# Reading a minibinder's interface with RPABC2

The target was RPABC2, a subunit shared by RNA polymerases I, II and III, here from a fungus of uncertain classification.

Target sequence: MESDSGISSNSSCEEYSEEEFVIVPETEPTKREADNRITSKYMTKYEKAYILGVRATQLSMNAPPMVEIGDLTDAYAIAEKELAEGKIPFILRRKLPDNTYEYWNIKEMIVPE

Starting minibinder, 79 residues: GGPIFRISADPENNILTMEVFDDGYEEFEIIMPDPKLGLKDLSDDVLIEIRRRFLEALGDPNIDIDEQIERLKAYLASQ

The predicted pose of the binder on its target:
């Protein structure tokens, strides 16, 4: 199994590099579970605007709506309905100053006016 | 004085990042985990459309949206 021509065979530096990544402690400080999140469940106005902007762009490019749209044709109107029903298929990731991340499902957040 | 926005994209992972410099700093990302529902290509035209729709949804009367879009178009055309 050992091939020494590149020094990168099964006993190579690449394998050590892979094993070295496991030095990350089993208790990882960078991702916060839902019970340990410290930011507000209120979506900020910037988050709301960006979510709506991206989703409306998808819809204008013929992405399937996730809600019943009836006679709605305006991409923003459809995106707003999706947001109100908690059906926008995105995950929001917030980066905190302490270099940790919080993951928020859109449906668990409170949307600002 | 108003907020400054920096938008960036990671098309390989379907992540769109927003940095906001207001009376502080915020950074957040939209992750689009379903490729069928994602933006297949994050071309210049798509990025322009995303920025326009973001600014429209934000509704800040102190932001001249057309001016911001023309600046972006001019930058992209200089490539």
């Amino acid at each position: 199994m050992e091939s020494d021509s590149g020094i990168s065979s099964n006993s190579s530096c690449e394998e050590y590099s892979e094993e070295e990544f496991v030095i990350v402690p089993e208790t990882e400080p960078t991702k916060r579970e839902a019970d340990n999140r410290i930011t507000s469940k209120y979506m900020t106005k910037y988050e709301k605007a960006y979510i709506l902007g991206v989703r409306a762009t998808q819809l204008s490019m013929n992405a399937p709506p996730m809600v019943e749209i009836g006679d709605l044709t305006d991409a923003y109107a459809i995106a707003e309905k999706e947001l109100a029903e908690g059906k926008i298929p995105f995950i929001l990731r917030r980066k905190l100053p302490d270099n940790t991340y919080e993951y928020w499902n859109i449906k668990e957040m409170i949307v600002p006016e | 004085g108003g907020p400054i926005f920096r938008i960036s994209a990671d098309p390989e992972n379907n992540i769109l990042t927003m940095e906001v410099f207001d009376d502080g700093y915020e950074e957040f990302e939209i992750i689009m985990p379903d490729p069928k529902l994602g933006l297949k290509d994050l071309s210049d035209d798509v990025l322009i459309e995303i920025r326009r729709r973001f600014l429209e949804a934000l509704g800040d009367p102190n932001i001249d949206i057309d001016e911001q879009i023309e600046r972006l178009k001019a930058y992209l055309a200089s490539q």

The site had two parts. A target helix, running from about K45 to M61, lay against the binder's sheet and first helix. Beside it, a target strand carrying I91, R93 and K95 paired with the binder's third strand through backbone hydrogen bonds.

Every structure and outcome here was computed, and none was measured in a laboratory. Each round tested edits against the working design, the best sequence up to that point.

## Around the target's Y46 and Y50

We began with V20→A, D22→K and F54→Y. The binder's V20 rested on target Y46, D22 hydrogen-bonded to the same tyrosine, and F54, in the first helix, lay against target A49 and Y50. Together, the edits sharply decreased predicted affinity. The new tyrosine kept its neighbors, but neither A20 nor K22 held a steady contact. Loosening the grip on Y46 may have been costly, though no single edit could be blamed.

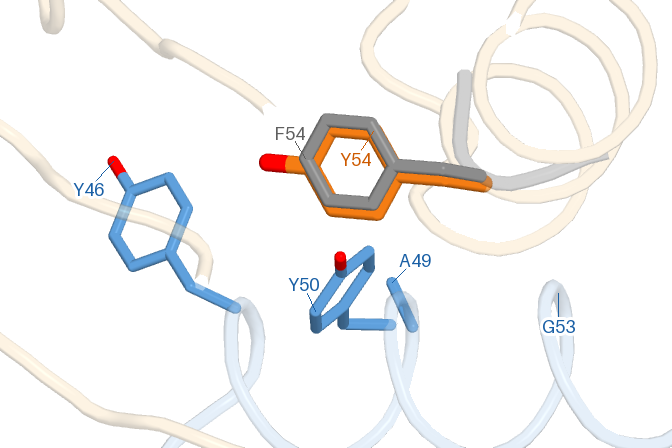
F54→Y near target Y46, A49, Y50 and G53, with the old side chain gray, the new one orange and target residues blue. The close-ups each come from a single predicted structure, whose polar contacts are dashed; the text follows the consensus of the predictions, so the two can differ.

Round two combined F28→K, I50→Q and F54→V. The binder's F28 reached from the third strand to target Y46, E47, Y50, L92 and R94, while its I50 touched target T57 and its F54 lay on A49 and Y50. Against the working design, this variant likely lost by a wide margin. The prediction found no reliable placement for the binder, plausibly because so much hydrophobic surface had been shrunk or made polar.

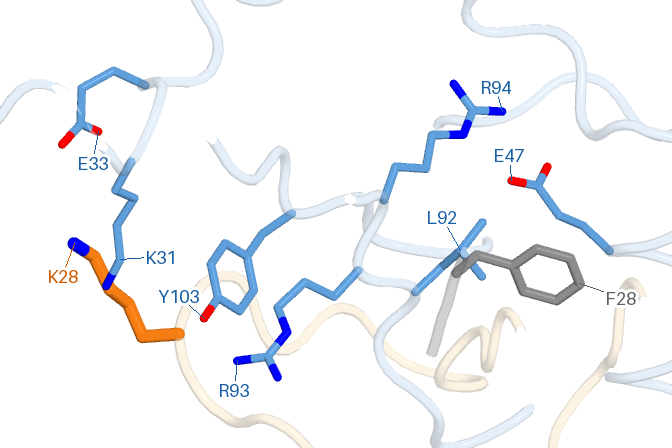
F28→K laid onto the earlier design's pose, with target E47, L92, R93 and R94 among the residues drawn.

Next came I7→V, M18→E and F28→I. The binder's I7 and M18, on the first two strands, both touched target Y50, and F28 bridged the target's helix and strand. The variant's modeled binding underperformed the working design. V7 lost steady contact, E18 stayed against Y50, and I28 kept the helix but no longer reached L92 or R94. The binder's F5 and D22 also let go of Y46, suggesting a generally looser fit.

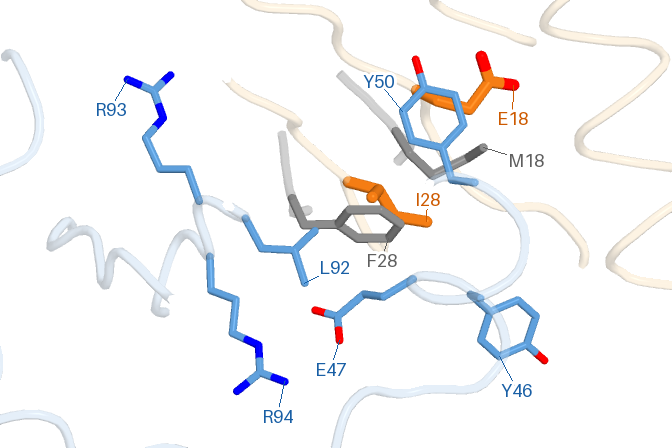
F28→I and M18→E beside target Y46, E47, Y50, L92, R93 and R94.

Round four changed only I30→M, a third-strand residue nestled among target Y50, I51, V54 and F90. In the model, it appeared to impair binding. Methionine touched the same residues, although the binder's T17 lost a backbone hydrogen bond to Y50 and its F28 left R94. The contacts gave no clear explanation. Perhaps branched isoleucine, which favors strands, fitted more snugly than flexible methionine.

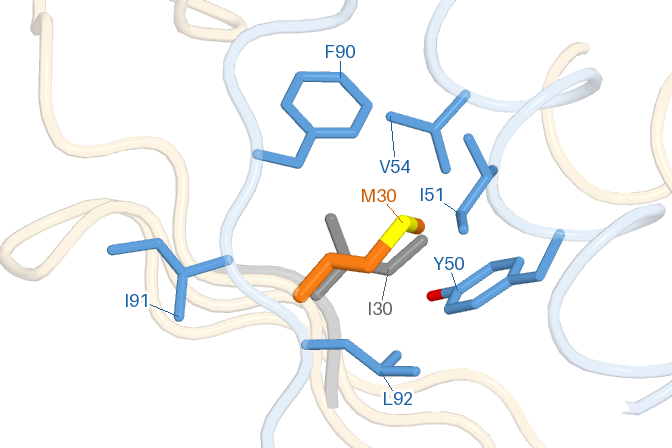
I30→M among target Y50, I51, V54, F90, I91 and L92.

F28→V then replaced the ring spanning target Y46, Y50 and L92, with no other edit. It was predicted to weaken binding. Valine touched only E47, and the binder's V20 and I31 lost packing on target Y46 and I91. New contacts from its D23 and Y25 did not compensate. This position seemed to need a large hydrophobic side chain, consistent with the lysine and isoleucine variants.

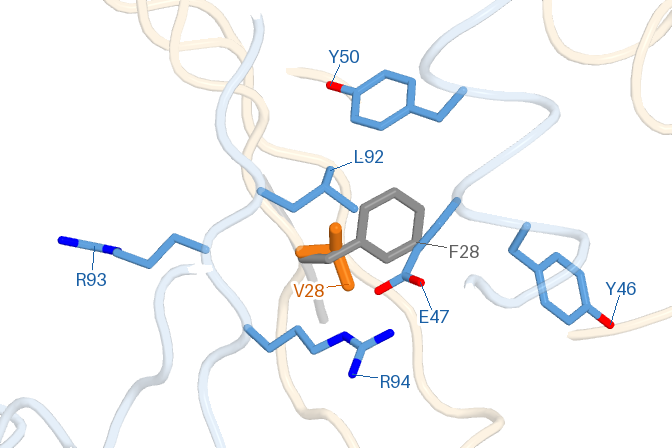
F28→V with target Y46, E47, Y50, L92, R93 and R94.

Round six brought I15→A, L39→I and F54→Y. The binder's I15 grazed target R93, its loop residue L39 lay on T57 and Q58, and F54 sat on A49 and Y50. The combination lowered predicted affinity. A15 had no steady contact, I39 kept only Q58, and Y54 retained its partners. Both variants carrying that tyrosine had now fared worse, so its hydroxyl may have suited the snug site poorly, but it was never tested alone.

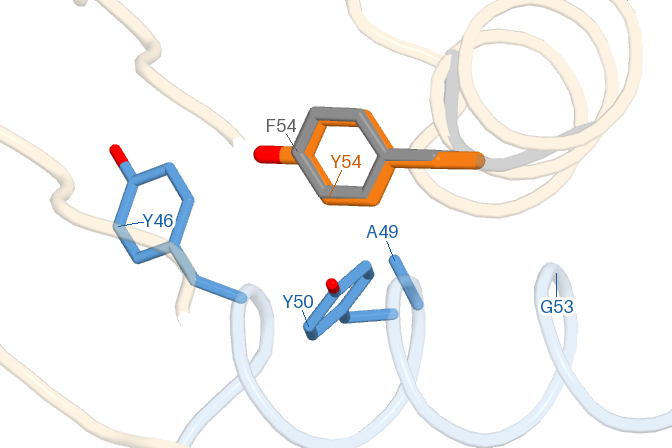
F54→Y against target Y46, A49, Y50 and G53.

## The paired strands and the binder's first helix

We moved on to T17→A, E27→N and L58→E. The binder's T17 offered its backbone to target Y50, E27 paired with K95, and L58, in the first helix, packed against K45, Y46 and A49. This set likely lost heavily to the working design. No dependable pose emerged. Putting a charge into L58's packed site was one plausible cause, and asparagine's weak preference for strands was another.

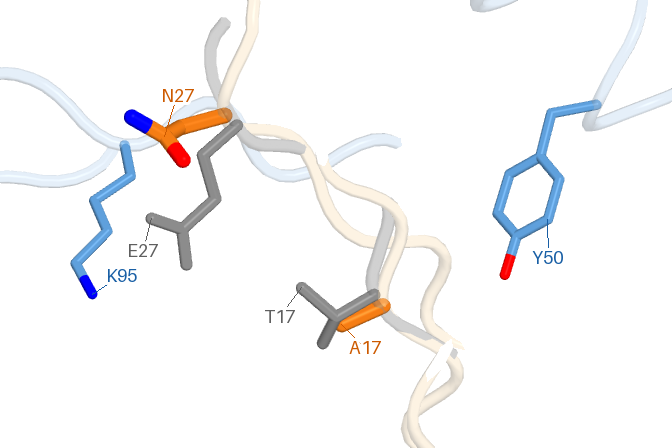
E27→N and T17→A with target Y50 and K95.

Round eight tried M18→W, E26→N and I31→L. The binder's M18 touched target Y50, E26 brushed T44 and Y46, and I31 paired with I91 while leaning on R93. Predicted binding fell far short of the working design. Yet W18 still met Y50, and L31 kept its pairing and added target Y103. N26 lost its light contacts, and T17 its hydrogen bond. These shifts hardly explained so large a drop, though tryptophan may have crowded Y50.

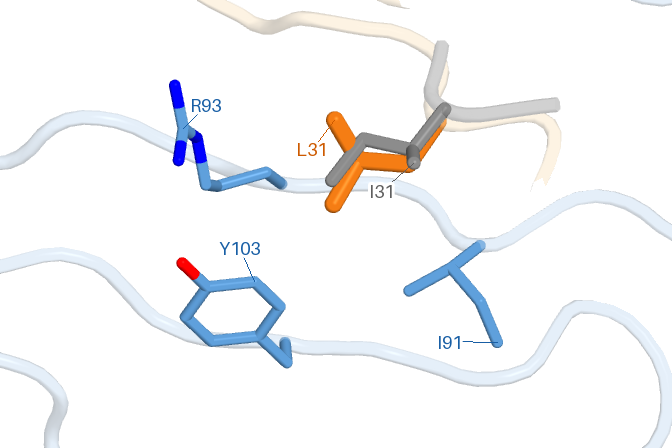
I31→L beside target I91, R93 and Y103.

Then came F5→Y, G38→Q and R53→I. The binder's F5, on the first strand, rested on target Y46, its loop residue G38 skimmed Q58, and its helical R53 stretched across G53, A56 and T57. The modeled edits appeared to impair binding severely. The binder had no trustworthy pose, leaving the cause open. Glycine permits backbone angles that glutamine resists, so the loop may have been strained.

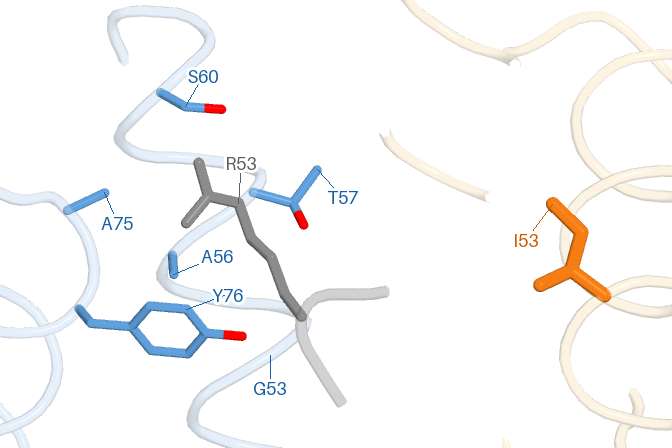
R53→I laid onto the earlier design's pose, near target G53, A56, T57, S60, A75 and Y76.

Round ten made the single edit R53→Y, on that same patch of target G53, A56 and T57. It was predicted to leave binding about unchanged, and we kept arginine. Tyrosine retained those contacts and reached target Y76, while the binder's E49 gained a hydrogen bond to S60. Covering this shallow surface apparently mattered more than carrying a positive charge.

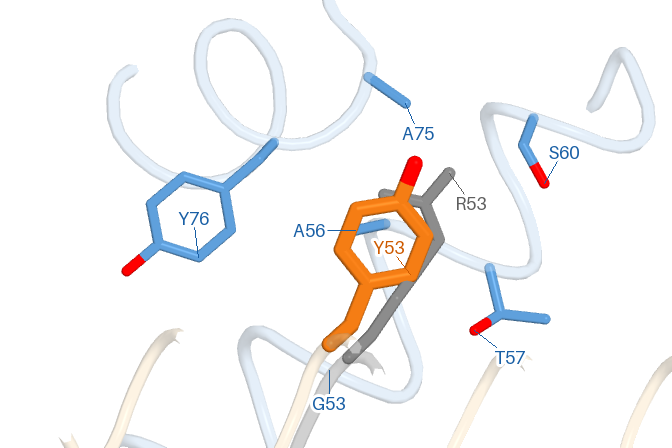
R53→Y over target G53, A56, T57, S60, A75 and Y76.

F5→N, E29→R and L39→V followed. The binder's F5 touched target Y46, E29 formed both a backbone pairing and a salt bridge with R93, and L39 lay on T57 and Q58. The edits greatly decreased predicted affinity, and no convincing complex formed in the model. Facing one arginine with another could have turned attraction into repulsion, but both hydrophobic side chains had also shrunk.

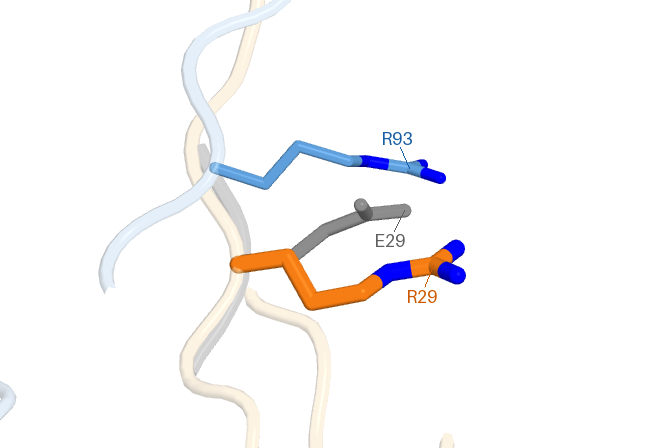
E29→R opposite target R93.

## The binder's sheet and helices

Round twelve was I7→Q, at the first-strand position that packed on target Y50. Against the working design it likely won, and we carried it forward. Glutamine only grazed Y50, while the binder's E26 gained a hydrogen bond to target T44 and several other contacts lapsed. A polar side chain may have suited the surroundings of the tyrosine's hydroxyl. Valine, tried earlier alongside other edits, offered no such chemistry.

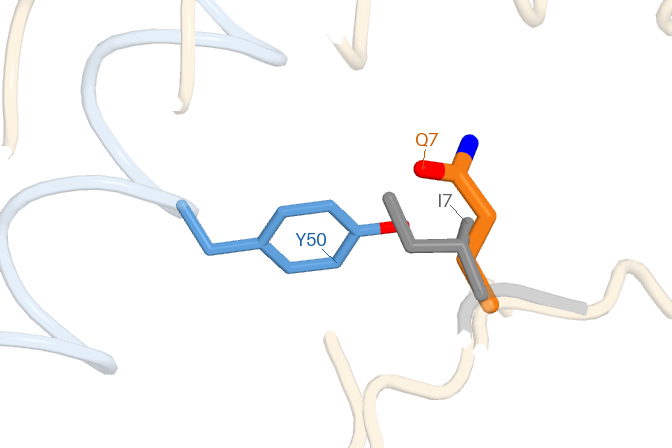
I7→Q next to target Y50.

Next were R51→F, in the binder's first helix, and I65→E and L72→Q, in its second. None of the old residues touched the target steadily. The variant's predicted binding outperformed the working design, so all three edits stayed. The new residues made no steady contact either. The binder's I30 regained target V54, while its E26 left both T44 and the like-charged E47. Any benefit was presumably indirect, perhaps through how the helices settled, and could not be assigned to one edit.

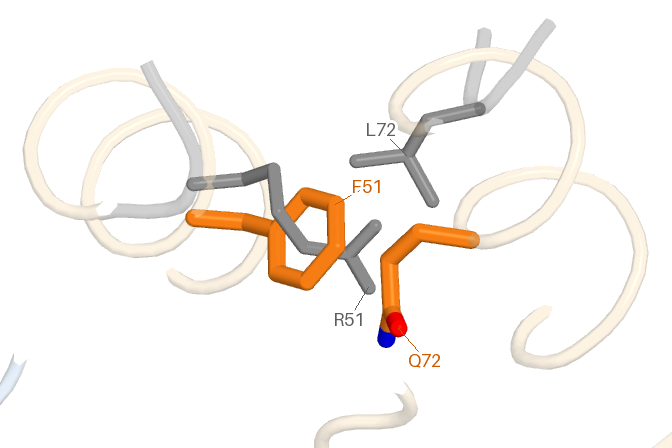
R51→F and L72→Q, with no target residue close enough to be drawn.

## The third strand and the loop beyond it

Round fourteen combined I15→L, E27→D and I30→N. The binder's I15 brushed target R93, E27 paired with K95, and I30 sat among Y50, I51, V54 and F90. In the model, these edits appeared to damage binding badly. The binder's position became uncertain. A polar amide in I30's hydrophobic pocket was a likely culprit, although aspartate, like asparagine, is also a poor strand former.

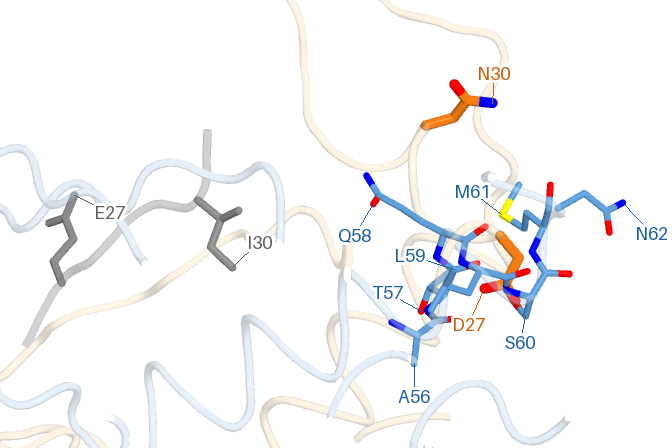
I30→N and E27→D laid onto the earlier design's pose, with target A56 through N62 drawn.

M32→L altered the binder's third-strand residue that leaned on target F90. It was predicted to leave binding much as it was, and methionine stayed. Leucine also met F90, though the binder's I30 slipped off V54. Either hydrophobic side chain seemed adequate here.

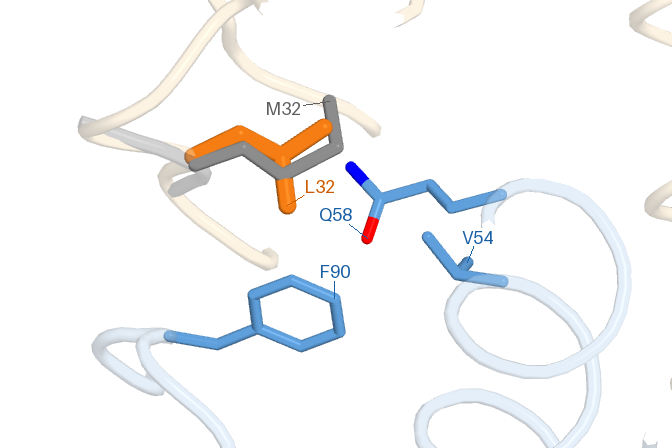
M32→L near target V54, Q58 and F90.

L39→F changed the binder's loop residue lying on target T57 and Q58. It did not appreciably alter predicted affinity, so we retained leucine. The ring kept both neighbors and extended to V54 and M61. There was evidently room for bulk, but a wider footprint brought no computed advantage.

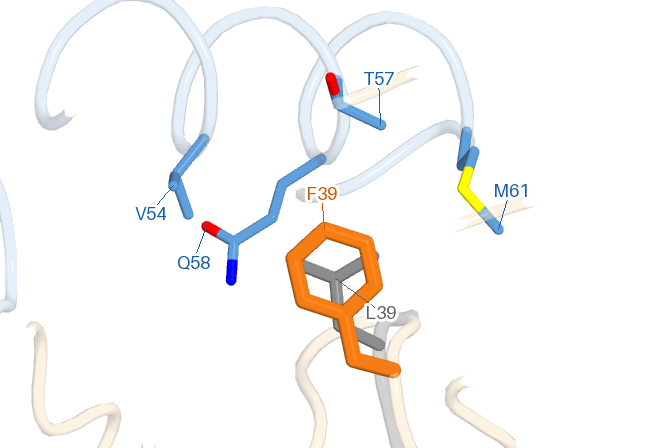
L39→F against target V54, T57, Q58 and M61.

Round seventeen tried D22→Q, E27→L and L37→F. The binder's D22 hydrogen-bonded to target Y46, E27 paired with K95, and L37, in the loop, lightly touched R55, Q58 and A63. This variant likely tied with the working design and was not adopted. Q22 kept the hydrogen bond and L27 the pairing, suggesting that neither required a negative charge. F37 packed on target P64, M66 and P89 and hydrogen-bonded to Q58 through its backbone, as leucine had in the starting design.

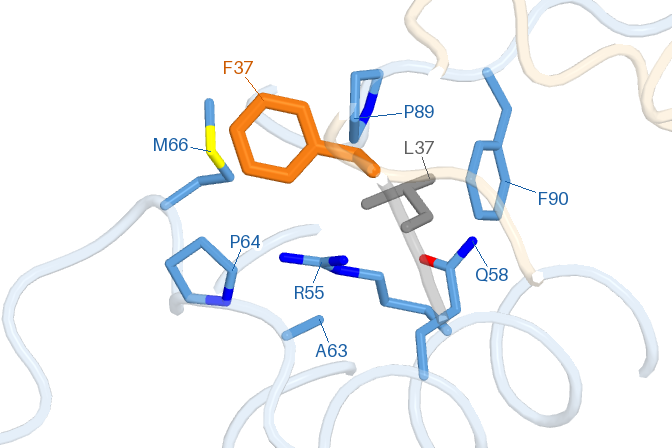
L37→F among target R55, Q58, A63, P64, M66, P89 and F90.

## The whole interface

The best design came from round thirteen and carried I7→Q, R51→F, I65→E and L72→Q.

Final sequence: GGPIFRQSADPENNILTMEVFDDGYEEFEIIMPDPKLGLKDLSDDVLIEIFRRFLEALGDPNIDEDEQIERQKAYLASQ

It was predicted to bind far better than the starting design, with a confidently modeled interface in which the binder's Q7 both packed on and hydrogen-bonded to target Y50.

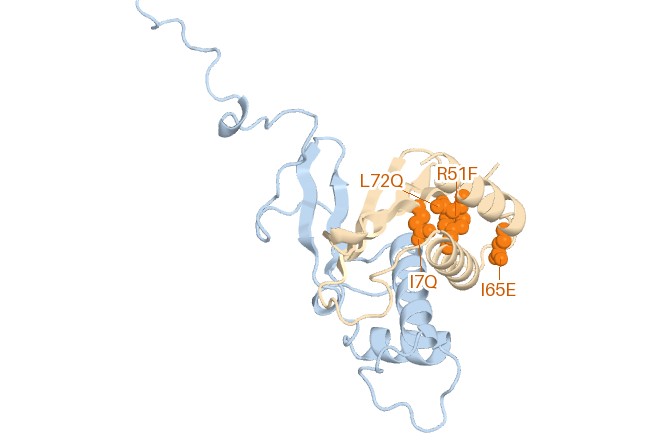
The final complex, with the target pale blue, the binder pale orange and the side chains that differ from the start as orange spheres.

So what did this target want? The predictions favored a binder strand, positions 27 to 31, paired with target K95, R93 and I91. On it, they favored a large aromatic at 28 and branched, hydrophobic isoleucine at 30, the positions with the clearest single-edit evidence. Around target Y50, they preferred polar glutamine to isoleucine at binder position 7.

With less certainty, since these changed only in groups, they favored an acid at binder position 29 facing target R93, hydrophobic residues at 5, 18, 20, 50, 54 and 58 along the target helix, and a hydrogen-bonding partner for Y46 at 22. Binder positions 32, 39 and 53 each tolerated another sizable side chain.

The predictions argued against shrinking the binder's F28, placing polar or charged groups in its packed sites, and setting a positive charge opposite target R93. Extra contacts alone did not ensure better predicted binding, and residues away from the interface deserved attention too.